Engineer: The binder, an antibody Fv, covers a patch of strands and loops on the surface-adhesin E family protein from Pseudomonas. Greasy and aromatic side chains sit there close to acidic ones. Every structure and every binding effect we discuss is computed; none has been measured. H: marks the binder's heavy chain, L: its light chain, and unprefixed residues belong to the target. Numbering simply runs along each chain.

Target sequence: MSTKGAIRTDAGRYEVWFKIDSPLPPICRGNAFARSPADSVICESEKRSKTESSLSYYEINCARGTSRITQSIDYNFEGEVITQSDNESAKWTRPYPDSIGEGLNRLFCEKRD

Starting template: VH: QVQLQESGPGLVKPSQTLSLTCTVSAYSIRYFGYWNWIRQHPGKGLEWIGYIDNFGGTNYNPSLKSRVTISRDTSKNQFSLKLSSVTAADTAVYYCARIIPNARDHSWGQGTTLTVSS VL: DIQMTQSPSSLSASVGDRVTITCRASQNIKRYLAWYQQKPGKVPKPLIYSASRLESGVPSRFSGSGSGTDFTLTISSLQPEDVATYFCHQSYGDPWTFGAGTKLELK

Predicted structure:
Amino acid sequence: MSTKGAIRTDAGRYEVWFKIDSPLPPICRGNAFARSPADSVICESEKRSKTESSLSYYEINCARGTSRITQSIDYNFEGEVITQSDNESAKWTRPYPDSIGEGLNRLFCEKRD
Amino acid sequence: QVQLQESGPGLVKPSQTLSLTCTVSAYSIRYFGYWNWIRQHPGKGLEWIGYIDNFGGTNYNPSLKSRVTISRDTSKNQFSLKLSSVTAADTAVYYCARIIPNARDHSWGQGTTLTVSS
Amino acid sequence: DIQMTQSPSSLSASVGDRVTITCRASQNIKRYLAWYQQKPGKVPKPLIYSASRLESGVPSRFSGSGSGTDFTLTISSLQPEDVATYFCHQSYGDPWTFGAGTKLELK
């Protein structure tokens, strides 16, 4: 998991891309030559249906303690886009405990030192 | 719906620095996309110059890397190409383009012709 | 660099013909392959992304297939407005590269 391209748009306002990567589906792990023909068909199907990486654009309001996601894009293991959403009017919400939003709020809004 | 428009000088003398700007409308360059410069020499195919991505990271064609800088101005919703030490071999139509690997909604500008001539 | 070899470099066909253009990558690029159409004096127009997905507004007579190294663009029934140069483009590895193009003409 990583943040990328963070910018400060105003005092206490941040925008950042957040990336999540997923490992191969369990059926696809290991030596392909040892995999049964049936399991190989399942593996190829899951590579196209399951998310390998997810990118979300977070907007953060430190003064209100809120964040929102205005864009997201999911790629499968074949590099194809399987979901894509764009909602510039997404509602601002207060992040739940232990969520990505809470972690980003801590990272950008809490003073160190 | 994303619209891209190139602008630049049209004519540049050898050894000078080419400076081109792509103005993007109906979509923010901070949002998802690879913001590319691509050129096409007279009667030839397409050559990728490089991009600046939605993270602000750059990537350049190794054959041009020593002479290329791509930058963006998010407040103007523009990204730019600088190509230094130009020669007649840099004469081409220059395009800006939003490209997303393996995704829909690729968009190209109309292109701008650059001539390098003494 | 990943070389993209297009075949043929040019071809002539009649209205109604099935046209096939191929593109071969010098290494596995998965499905990171796009097709573009460029008419004389015009900007390249996106046709196909992800090897086989049509861009919005592209006629259904166009189709793409392939993965890995071998890719095909097919026009099921050629129309006069399909006269153009067609390019493939890979975005799997740096630098991104284009094929040299296939010029399609009417007989």

What holds the starting complex together?

Analyst: In the model, mostly the heavy chain. In CDR-H1, H:Arg30 forms a salt bridge with Glu15 and H:Phe32 sits against Trp17, Ile73 and Tyr75. In CDR-H2, H:Phe55 covers Lys4, Trp17 and Leu55. On the light chain, L:Arg31 and L:Arg53 pair with Glu80.

Engineer: First candidate: H:Y31R + H:F32M in CDR-H1, with L:Y32K in CDR-L1. In the computational model, does it tighten or loosen the complex?

Analyst: It tightens the predicted complex, and becomes the template. H:Tyr31 lay against Tyr57, Gln71 and Glu88; H:Arg31 instead forms salt bridges with Asp86 and Glu88 and hydrogen bonds to Thr70. H:Met32 keeps its contact with Trp17 and Ile73 but leaves Tyr75, while L:Lys32 now rests on Gly79. The likely reason is charge: arginine suits an acidic neighbourhood. The three mutations aren't separated, though.

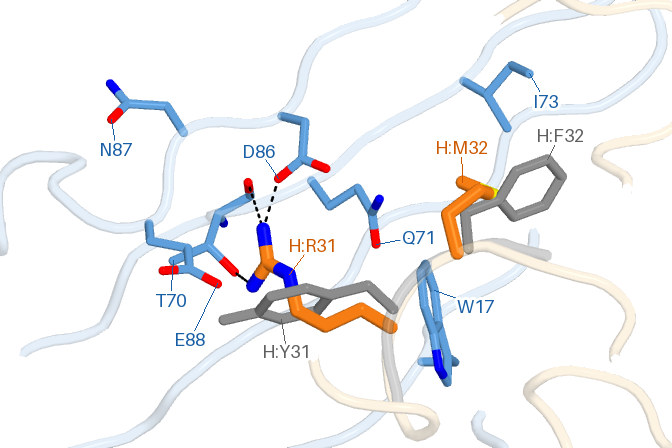
H:Y31R and H:F32M, old side chains gray and new ones orange, beside target residues in blue including Gln71, Asp86 and Glu88. Here and below, any dashes link polar atoms that lie close in one sampled model; a bond that most other predictions lack is treated as absent in the text.

Engineer: H:M32F + H:A103G + L:S91T: good idea or bad idea for binding?

Analyst: Bad idea; predicted binding drops, and the template stays. H:Phe32 still touches Trp17 and Ile73 but loses its side-chain contact with Gln71. H:Ala103, in CDR-H3, only grazed the target, as does glycine, and L:91 in CDR-L3 has no steady contact either way. Elsewhere, H:Asn54 comes off Trp17. These small shifts don't clearly explain the drop.

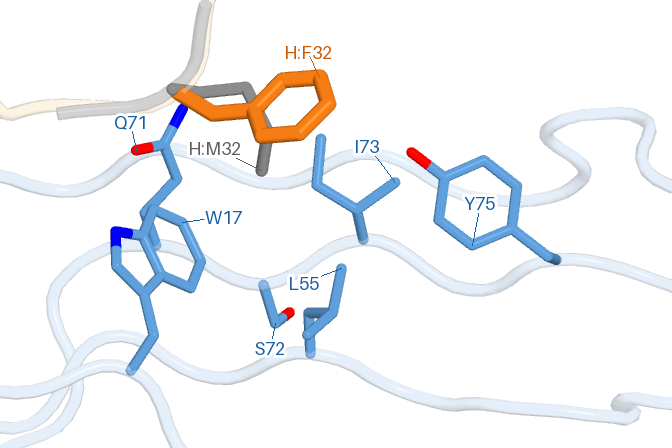
H:M32F beside Trp17, Gln71 and Ile73.

Engineer: Could you check whether H:R31F + H:M32F + L:R53K gives the target a stronger partner than the template?

Analyst: No, a weaker one by prediction, so the template stands. H:Phe31 touches Tyr57, Gln71 and Glu88 but gives up arginine's salt bridges to Asp86 and Glu88 and its hydrogen bonds to Thr70. H:Phe32 moves onto Ile73, Tyr75 and Val81. In CDR-L2, L:Arg53 loses a hydrogen bond to the Val81 backbone when it becomes lysine. The missing positive charge at H:31 probably hurts, but the other two mutations may share the blame.

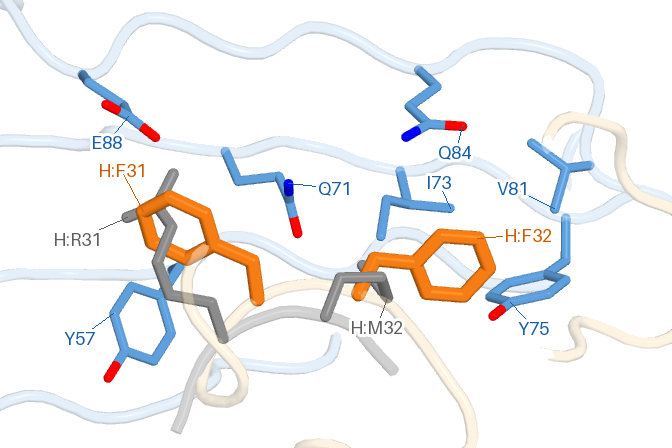
H:R31F and H:M32F beside Tyr57, Gln71, Ile73 and Glu88.

Engineer: Next, H:R30Y + H:N54M + H:N102D, one mutation in each heavy-chain CDR. Better, worse or tie?

Analyst: Better, as predicted, and it is the new template. H:Tyr30 keeps Ile7 and the backbone hydrogen bond to Trp17, but loses arginine's salt bridge with Glu15. H:Met54 lies on Trp17, as asparagine did. H:Asn102 bonded to the Gly79 backbone; H:Asp102 bonds to the Val81 backbone. H:Arg31 also gains a salt bridge with Glu59, which may help offset the one lost at Glu15. No single mutation can take the credit.

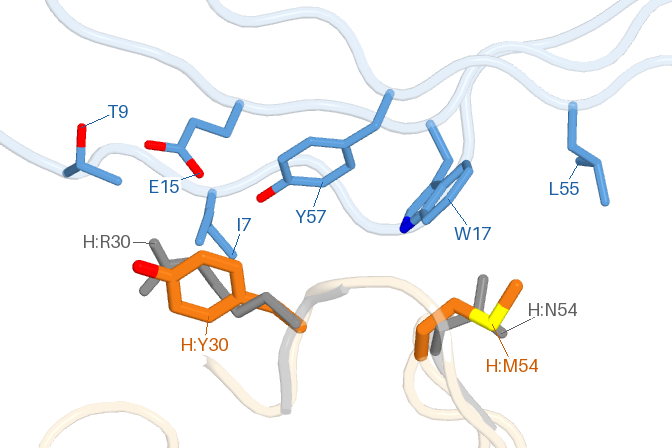
H:R30Y and H:N54M beside Ile7, Glu15, Trp17 and Tyr57.

Engineer: Does H:Y27G + H:D102I tighten or loosen the modelled complex?

Analyst: It loosens it, by a large predicted margin, and the template is unchanged. In the template, H:Tyr27 in CDR-H1 hydrogen-bonds to Gln71, and H:Asp102 to the Val81 backbone. Neither glycine nor isoleucine has a side chain that can hydrogen-bond, a plausible cause. The candidate's placement on the target is too uncertain to read new contacts, or to divide the blame.

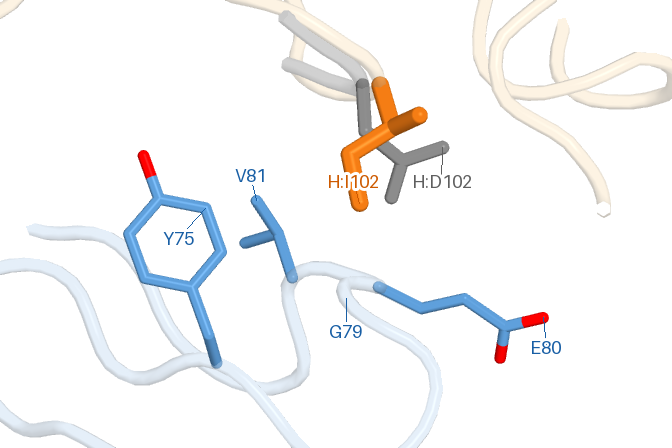
H:D102I beside Tyr75, Gly79, Glu80 and Val81.

Engineer: H:Y30F + H:R104I + L:R53K: good idea or bad?

Analyst: Bad idea; the model expects weaker binding, and the template holds. H:Phe30 actually widens its contact, from Ile7 alone to Gly5, Ala6, Ile7 and Tyr57. But in CDR-H3, H:Arg104 had hydrogen bonds and close contact with Gln84, and isoleucine only grazes it. L:53 grazes Val81 before and after. Losing a polar partner for Gln84 is the likeliest cost.

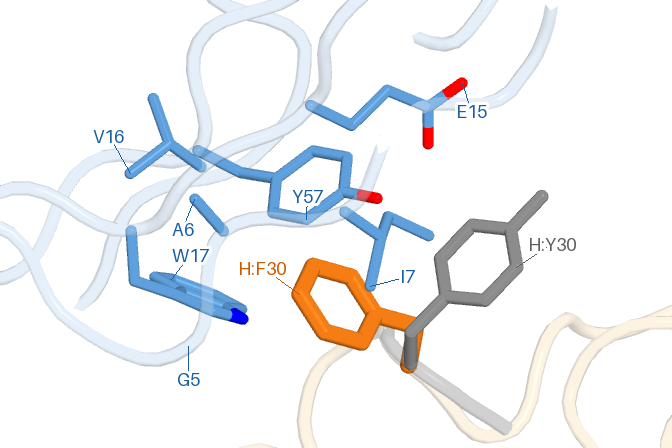
H:Y30F beside Gly5, Ala6, Ile7, Trp17 and Tyr57.

Engineer: H:Y30F again, now with H:F55L in CDR-H2. Does that give the target a stronger partner than the template?

Analyst: Yes, a stronger one in the prediction, and it becomes the template. H:Phe30 reaches Ala6, Ile7, Trp17 and Tyr57, and keeps its backbone bond to Trp17. H:Leu55 covers the same Lys4, Trp17 and Leu55 that phenylalanine did. The gain may come from the greasy ring at H:30 meeting greasy neighbours, though the pair isn't separated.

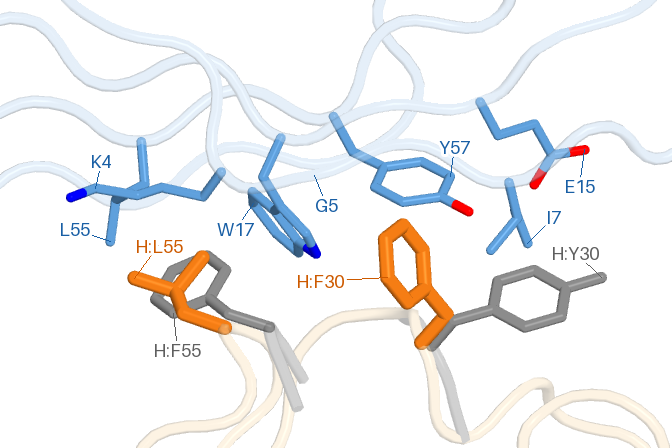
H:Y30F and H:F55L beside Lys4, Ile7, Trp17, Leu55 and Tyr57.

Engineer: Tag H:F30L + L:K30N + L:K32E, please: better, worse or tie?

Analyst: Worse, says the model, so the template stays. H:Leu30 keeps only the backbone bond to Trp17. L:Lys30, in CDR-L1, had a salt bridge with Glu78; asparagine bonds to that residue's backbone instead. L:Lys32 bonded to the Gly79 backbone, while glutamate merely leans on Gly79. A negative charge near Glu78 and Glu80 is probably unwelcome, but the loss can't be assigned to one mutation.

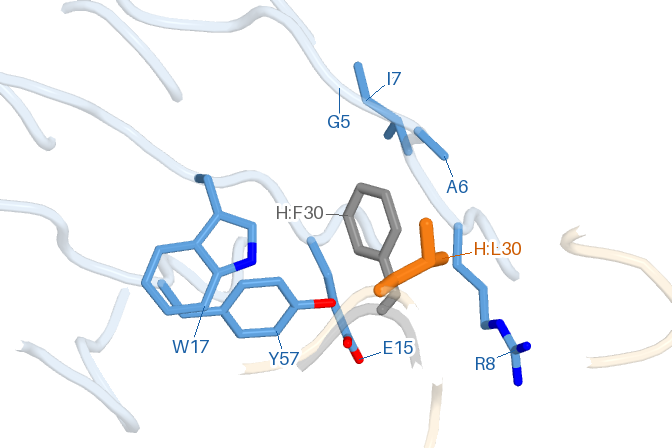
H:F30L beside Ala6, Ile7, Trp17 and Tyr57.

Engineer: H:M54L + H:D102L + H:R104Y: tighter or looser in the model?

Analyst: Looser, and far so by prediction; the template remains. H:Met54 was lying on Trp17, H:Asp102 was bonded to the Val81 backbone, and H:Arg104 held Gln84. The model can't settle on a binding position for this candidate, so there are no new contacts to trust. Replacing two charged CDR-H3 side chains with uncharged ones may be the problem.

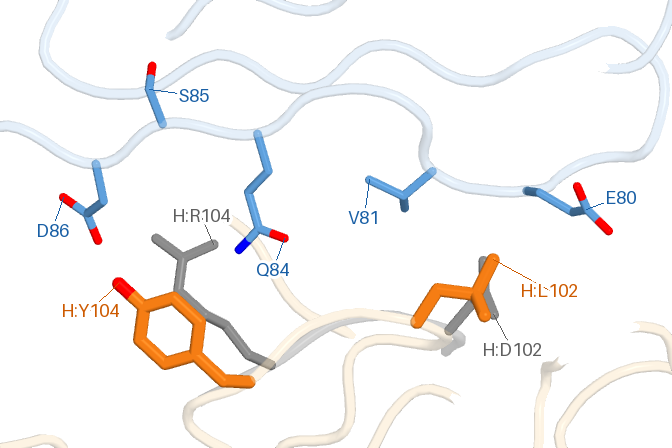
H:D102L and H:R104Y beside Val81, Gln84 and Asp86.

Engineer: And H:F30W + H:Y34S + L:R31I, good or bad for binding?

Analyst: Bad idea; predicted binding falls a long way, and the template stays. Yet H:Trp30 still meets Ile7 and Tyr57 and adds hydrogen bonds to Glu15 and Tyr57. H:Tyr34, in CDR-H1, only grazed Tyr75, and serine loses even that. L:Ile31 gains contact with Glu80. The contacts don't account for so large a fall.

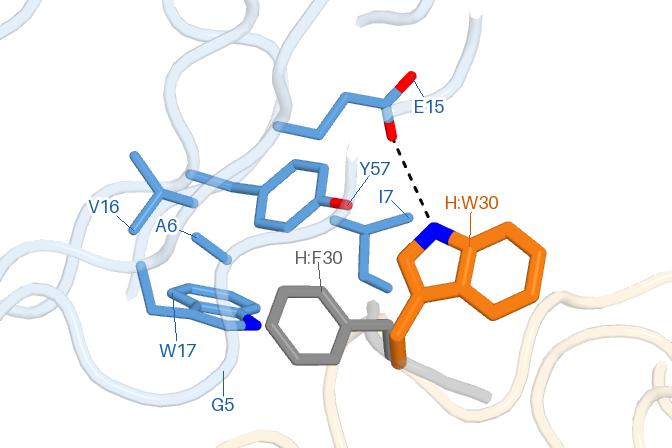
H:F30W beside Ile7, Glu15, Trp17 and Tyr57.

Engineer: Is H:F30Y + L:K30G a stronger partner for the target than the template?

Analyst: No, an equivalent one by prediction, so the template is kept. H:Tyr30 holds Ile7 and the backbone bond to Trp17, but drops Ala6 and Tyr57. L:Gly30 loses the salt bridge with Glu78, while L:Lys32 settles on Gly79. In this pairing, that salt bridge seems dispensable.

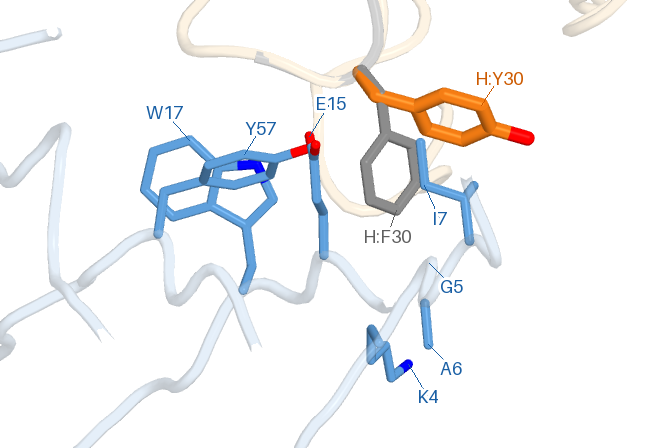
H:F30Y beside Ala6, Ile7, Trp17 and Tyr57.

Engineer: H:Y27R + H:F30Y + H:R104Y. Which tag?

Analyst: Worse, by a large predicted margin; no change of template. The mutations put at risk the H:Tyr27 bond to Gln71, the H:Phe30 contacts around Trp17 and the H:Arg104 hold on Gln84. Again the binding position is unreliable, so the contacts can't say which matters. H:F30Y was tolerated alongside L:K30G, which turns suspicion towards the other two.

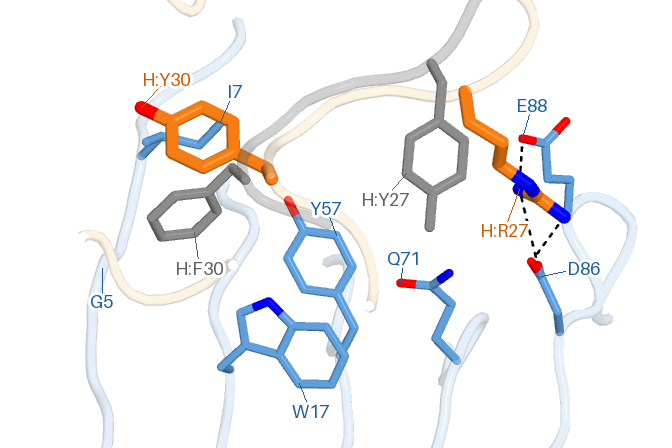
H:Y27R and H:F30Y beside Ile7, Trp17, Tyr57, Gln71 and Asp86.

Engineer: What about H:F30Y + H:D102G: does the modelled complex tighten or loosen?

Analyst: It loosens greatly in the prediction, and the template stays. The whole binder shifts. H:Tyr30 now only brushes Trp17, Tyr57 and Gln71, H:Gly102 loses the bond to the Val81 backbone, and H:Arg31 loses its salt bridge with Glu59. Since H:F30Y was tolerated before, the missing acidic side chain at H:102 is the likelier cause.

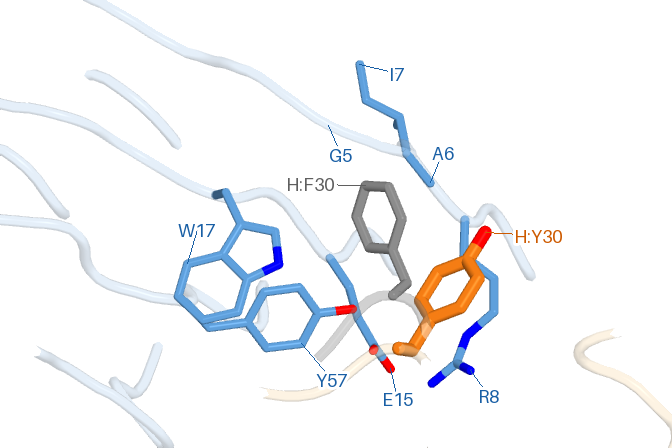
H:F30Y beside Ala6, Ile7, Trp17 and Tyr57.

Engineer: H:Y27T + H:F30M + L:K32H: good idea or bad idea?

Analyst: Bad idea; the model has binding drop, and the template is kept. H:Thr27 has no steady contact where tyrosine bonded to Gln71. H:Met30 touches Gly5 and Ile7 but leaves Trp17's side chain and Tyr57. L:His32 bonds to the Glu78 backbone and rests on Gly79 and Glu80, so it looks well placed. The smaller threonine failing to reach Gln71 may contribute.

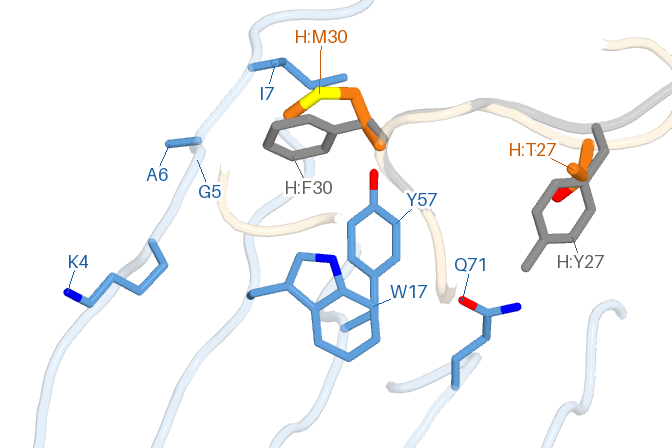
H:Y27T and H:F30M beside Gly5, Ile7, Trp17, Tyr57 and Gln71.

Engineer: Could you see whether H:R31T + H:I100F + H:A103S makes a stronger partner than the template?

Analyst: No, a much weaker one by prediction; the template stands. H:Arg31 had a salt bridge with Glu59, a hydrogen bond to Thr70 and contact with Tyr57 and Gln71. H:Ile100 and H:Ala103, both in CDR-H3, only grazed the target. No trustworthy binding position emerges, but threonine's lack of charge to answer Glu59 is a reasonable suspect.

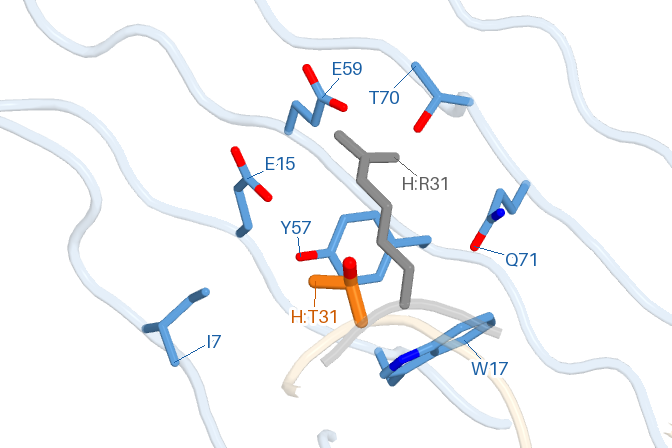
H:R31T, laid onto the earlier design's pose, beside Tyr57, Glu59, Thr70 and Gln71.

Engineer: H:L55V + H:I100T + L:K30R: better, worse or tie?

Analyst: Tie, as modelled, so the template is kept. H:Val55 still covers Lys4 and Trp17 but no longer reaches Leu55. H:100 grazes Gln84 either way. L:Arg30 pairs with both Glu78 and Glu80, though it sits near the like-charged Arg48. H:Asp102 loses its Val81 contacts, while H:Met54 and H:Pro101 gain Ile73. Gains and losses appear to balance.

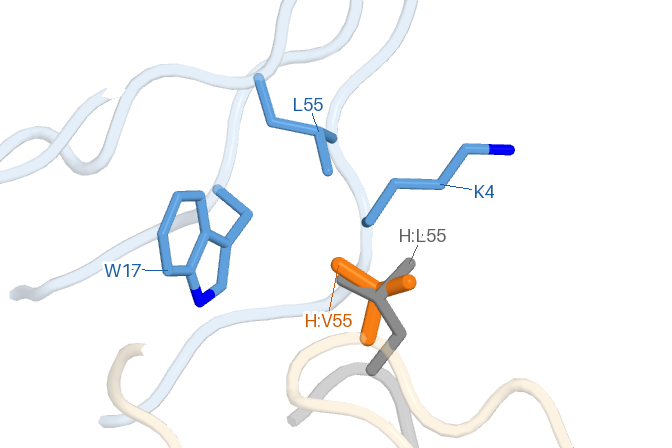
H:L55V beside Lys4, Trp17 and Leu55.

Engineer: Does H:L55F + H:A103G + L:E55Q tighten or loosen the complex?

Analyst: Neither; the predicted strength is about unchanged, and the template stays. H:Phe55 covers the same Lys4, Trp17 and Leu55 as leucine. H:Gly103 grazes the target much as alanine did, and L:55, in CDR-L2, touches nothing steadily in either form. Both greasy side chains seem to suit H:55.

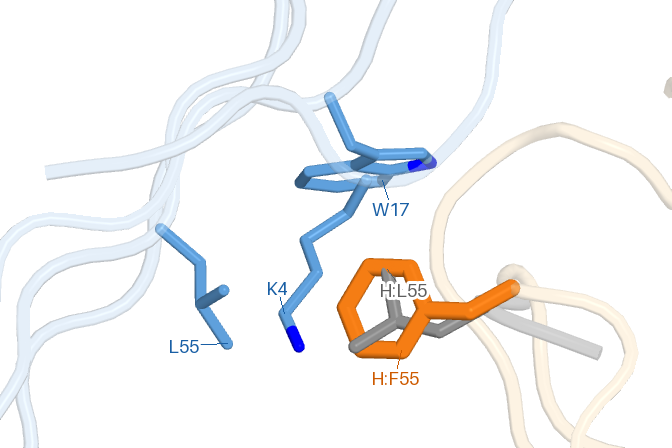
H:L55F beside Lys4, Trp17 and Leu55.

Engineer: And H:F30T + H:R31G + H:R104P, good or bad?

Analyst: Bad idea; predicted binding drops sharply, leaving the template in place. The mutations replace the H:Phe30 ring near Trp17, the H:Arg31 charge facing Glu59 and the H:Arg104 side chain on Gln84. The model finds no dependable placement, so their shares can't be told apart. Losing two positive charges and an aromatic ring together plausibly leaves too little grip.

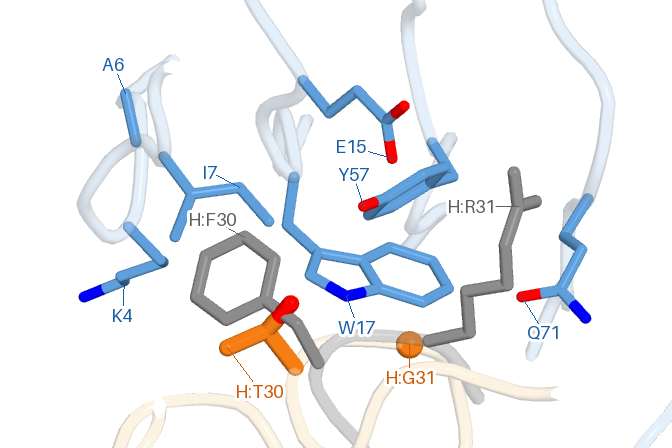
H:F30T and H:R31G, laid onto the earlier design's pose, beside Ile7, Trp17, Tyr57 and Gln71.

Engineer: So which design finishes on top?

Analyst: The H:Y30F + H:F55L candidate, built on the two earlier gains. It is predicted to bind far better than the starting design, with moderate confidence in its interface.

Final design: VH: QVQLQESGPGLVKPSQTLSLTCTVSAYSIFRMGYWNWIRQHPGKGLEWIGYIDMLGGTNYNPSLKSRVTISRDTSKNQFSLKLSSVTAADTAVYYCARIIPDARDHSWGQGTTLTVSS VL: DIQMTQSPSSLSASVGDRVTITCRASQNIKRKLAWYQQKPGKVPKPLIYSASRLESGVPSRFSGSGSGTDFTLTISSLQPEDVATYFCHQSYGDPWTFGAGTKLELK

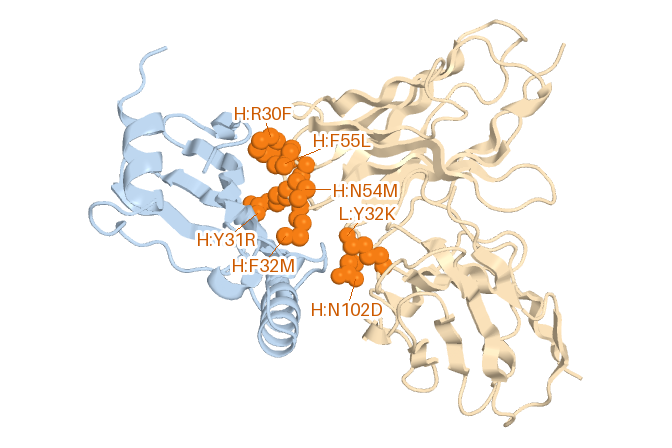
The whole final complex, target pale blue and binder pale orange, with side chains that differ from the start as orange spheres.

Engineer: What does this target want from a binder?

Analyst: The predictions favor a heavy-chain grip. At H:30, they favor phenylalanine, with tyrosine close behind, against Ile7 and Trp17; candidates with leucine, methionine, threonine or tryptophan there all fell, always alongside other mutations. H:31 wants arginine for the acidic residues nearby, and H:32 does best as methionine. H:54 can lie on Trp17 as methionine, while H:55 needs something greasy: leucine, phenylalanine and valine all serve.

Keep tyrosine at H:27 for Gln71, aspartate at H:102 and arginine at H:104 for Gln84. Every candidate that changed one of these, once in place, was predicted worse, usually far worse, though never with one mutation alone. For H:102 the reason is open, since its Val81 contacts vanished in one tie.

The light chain looks more forgiving. L:30 tolerates lysine, arginine or glycine, and lysine is the safest choice at L:32. Avoid adding negative charge near Glu78 and Glu80, and avoid changing several heavy-chain anchors together.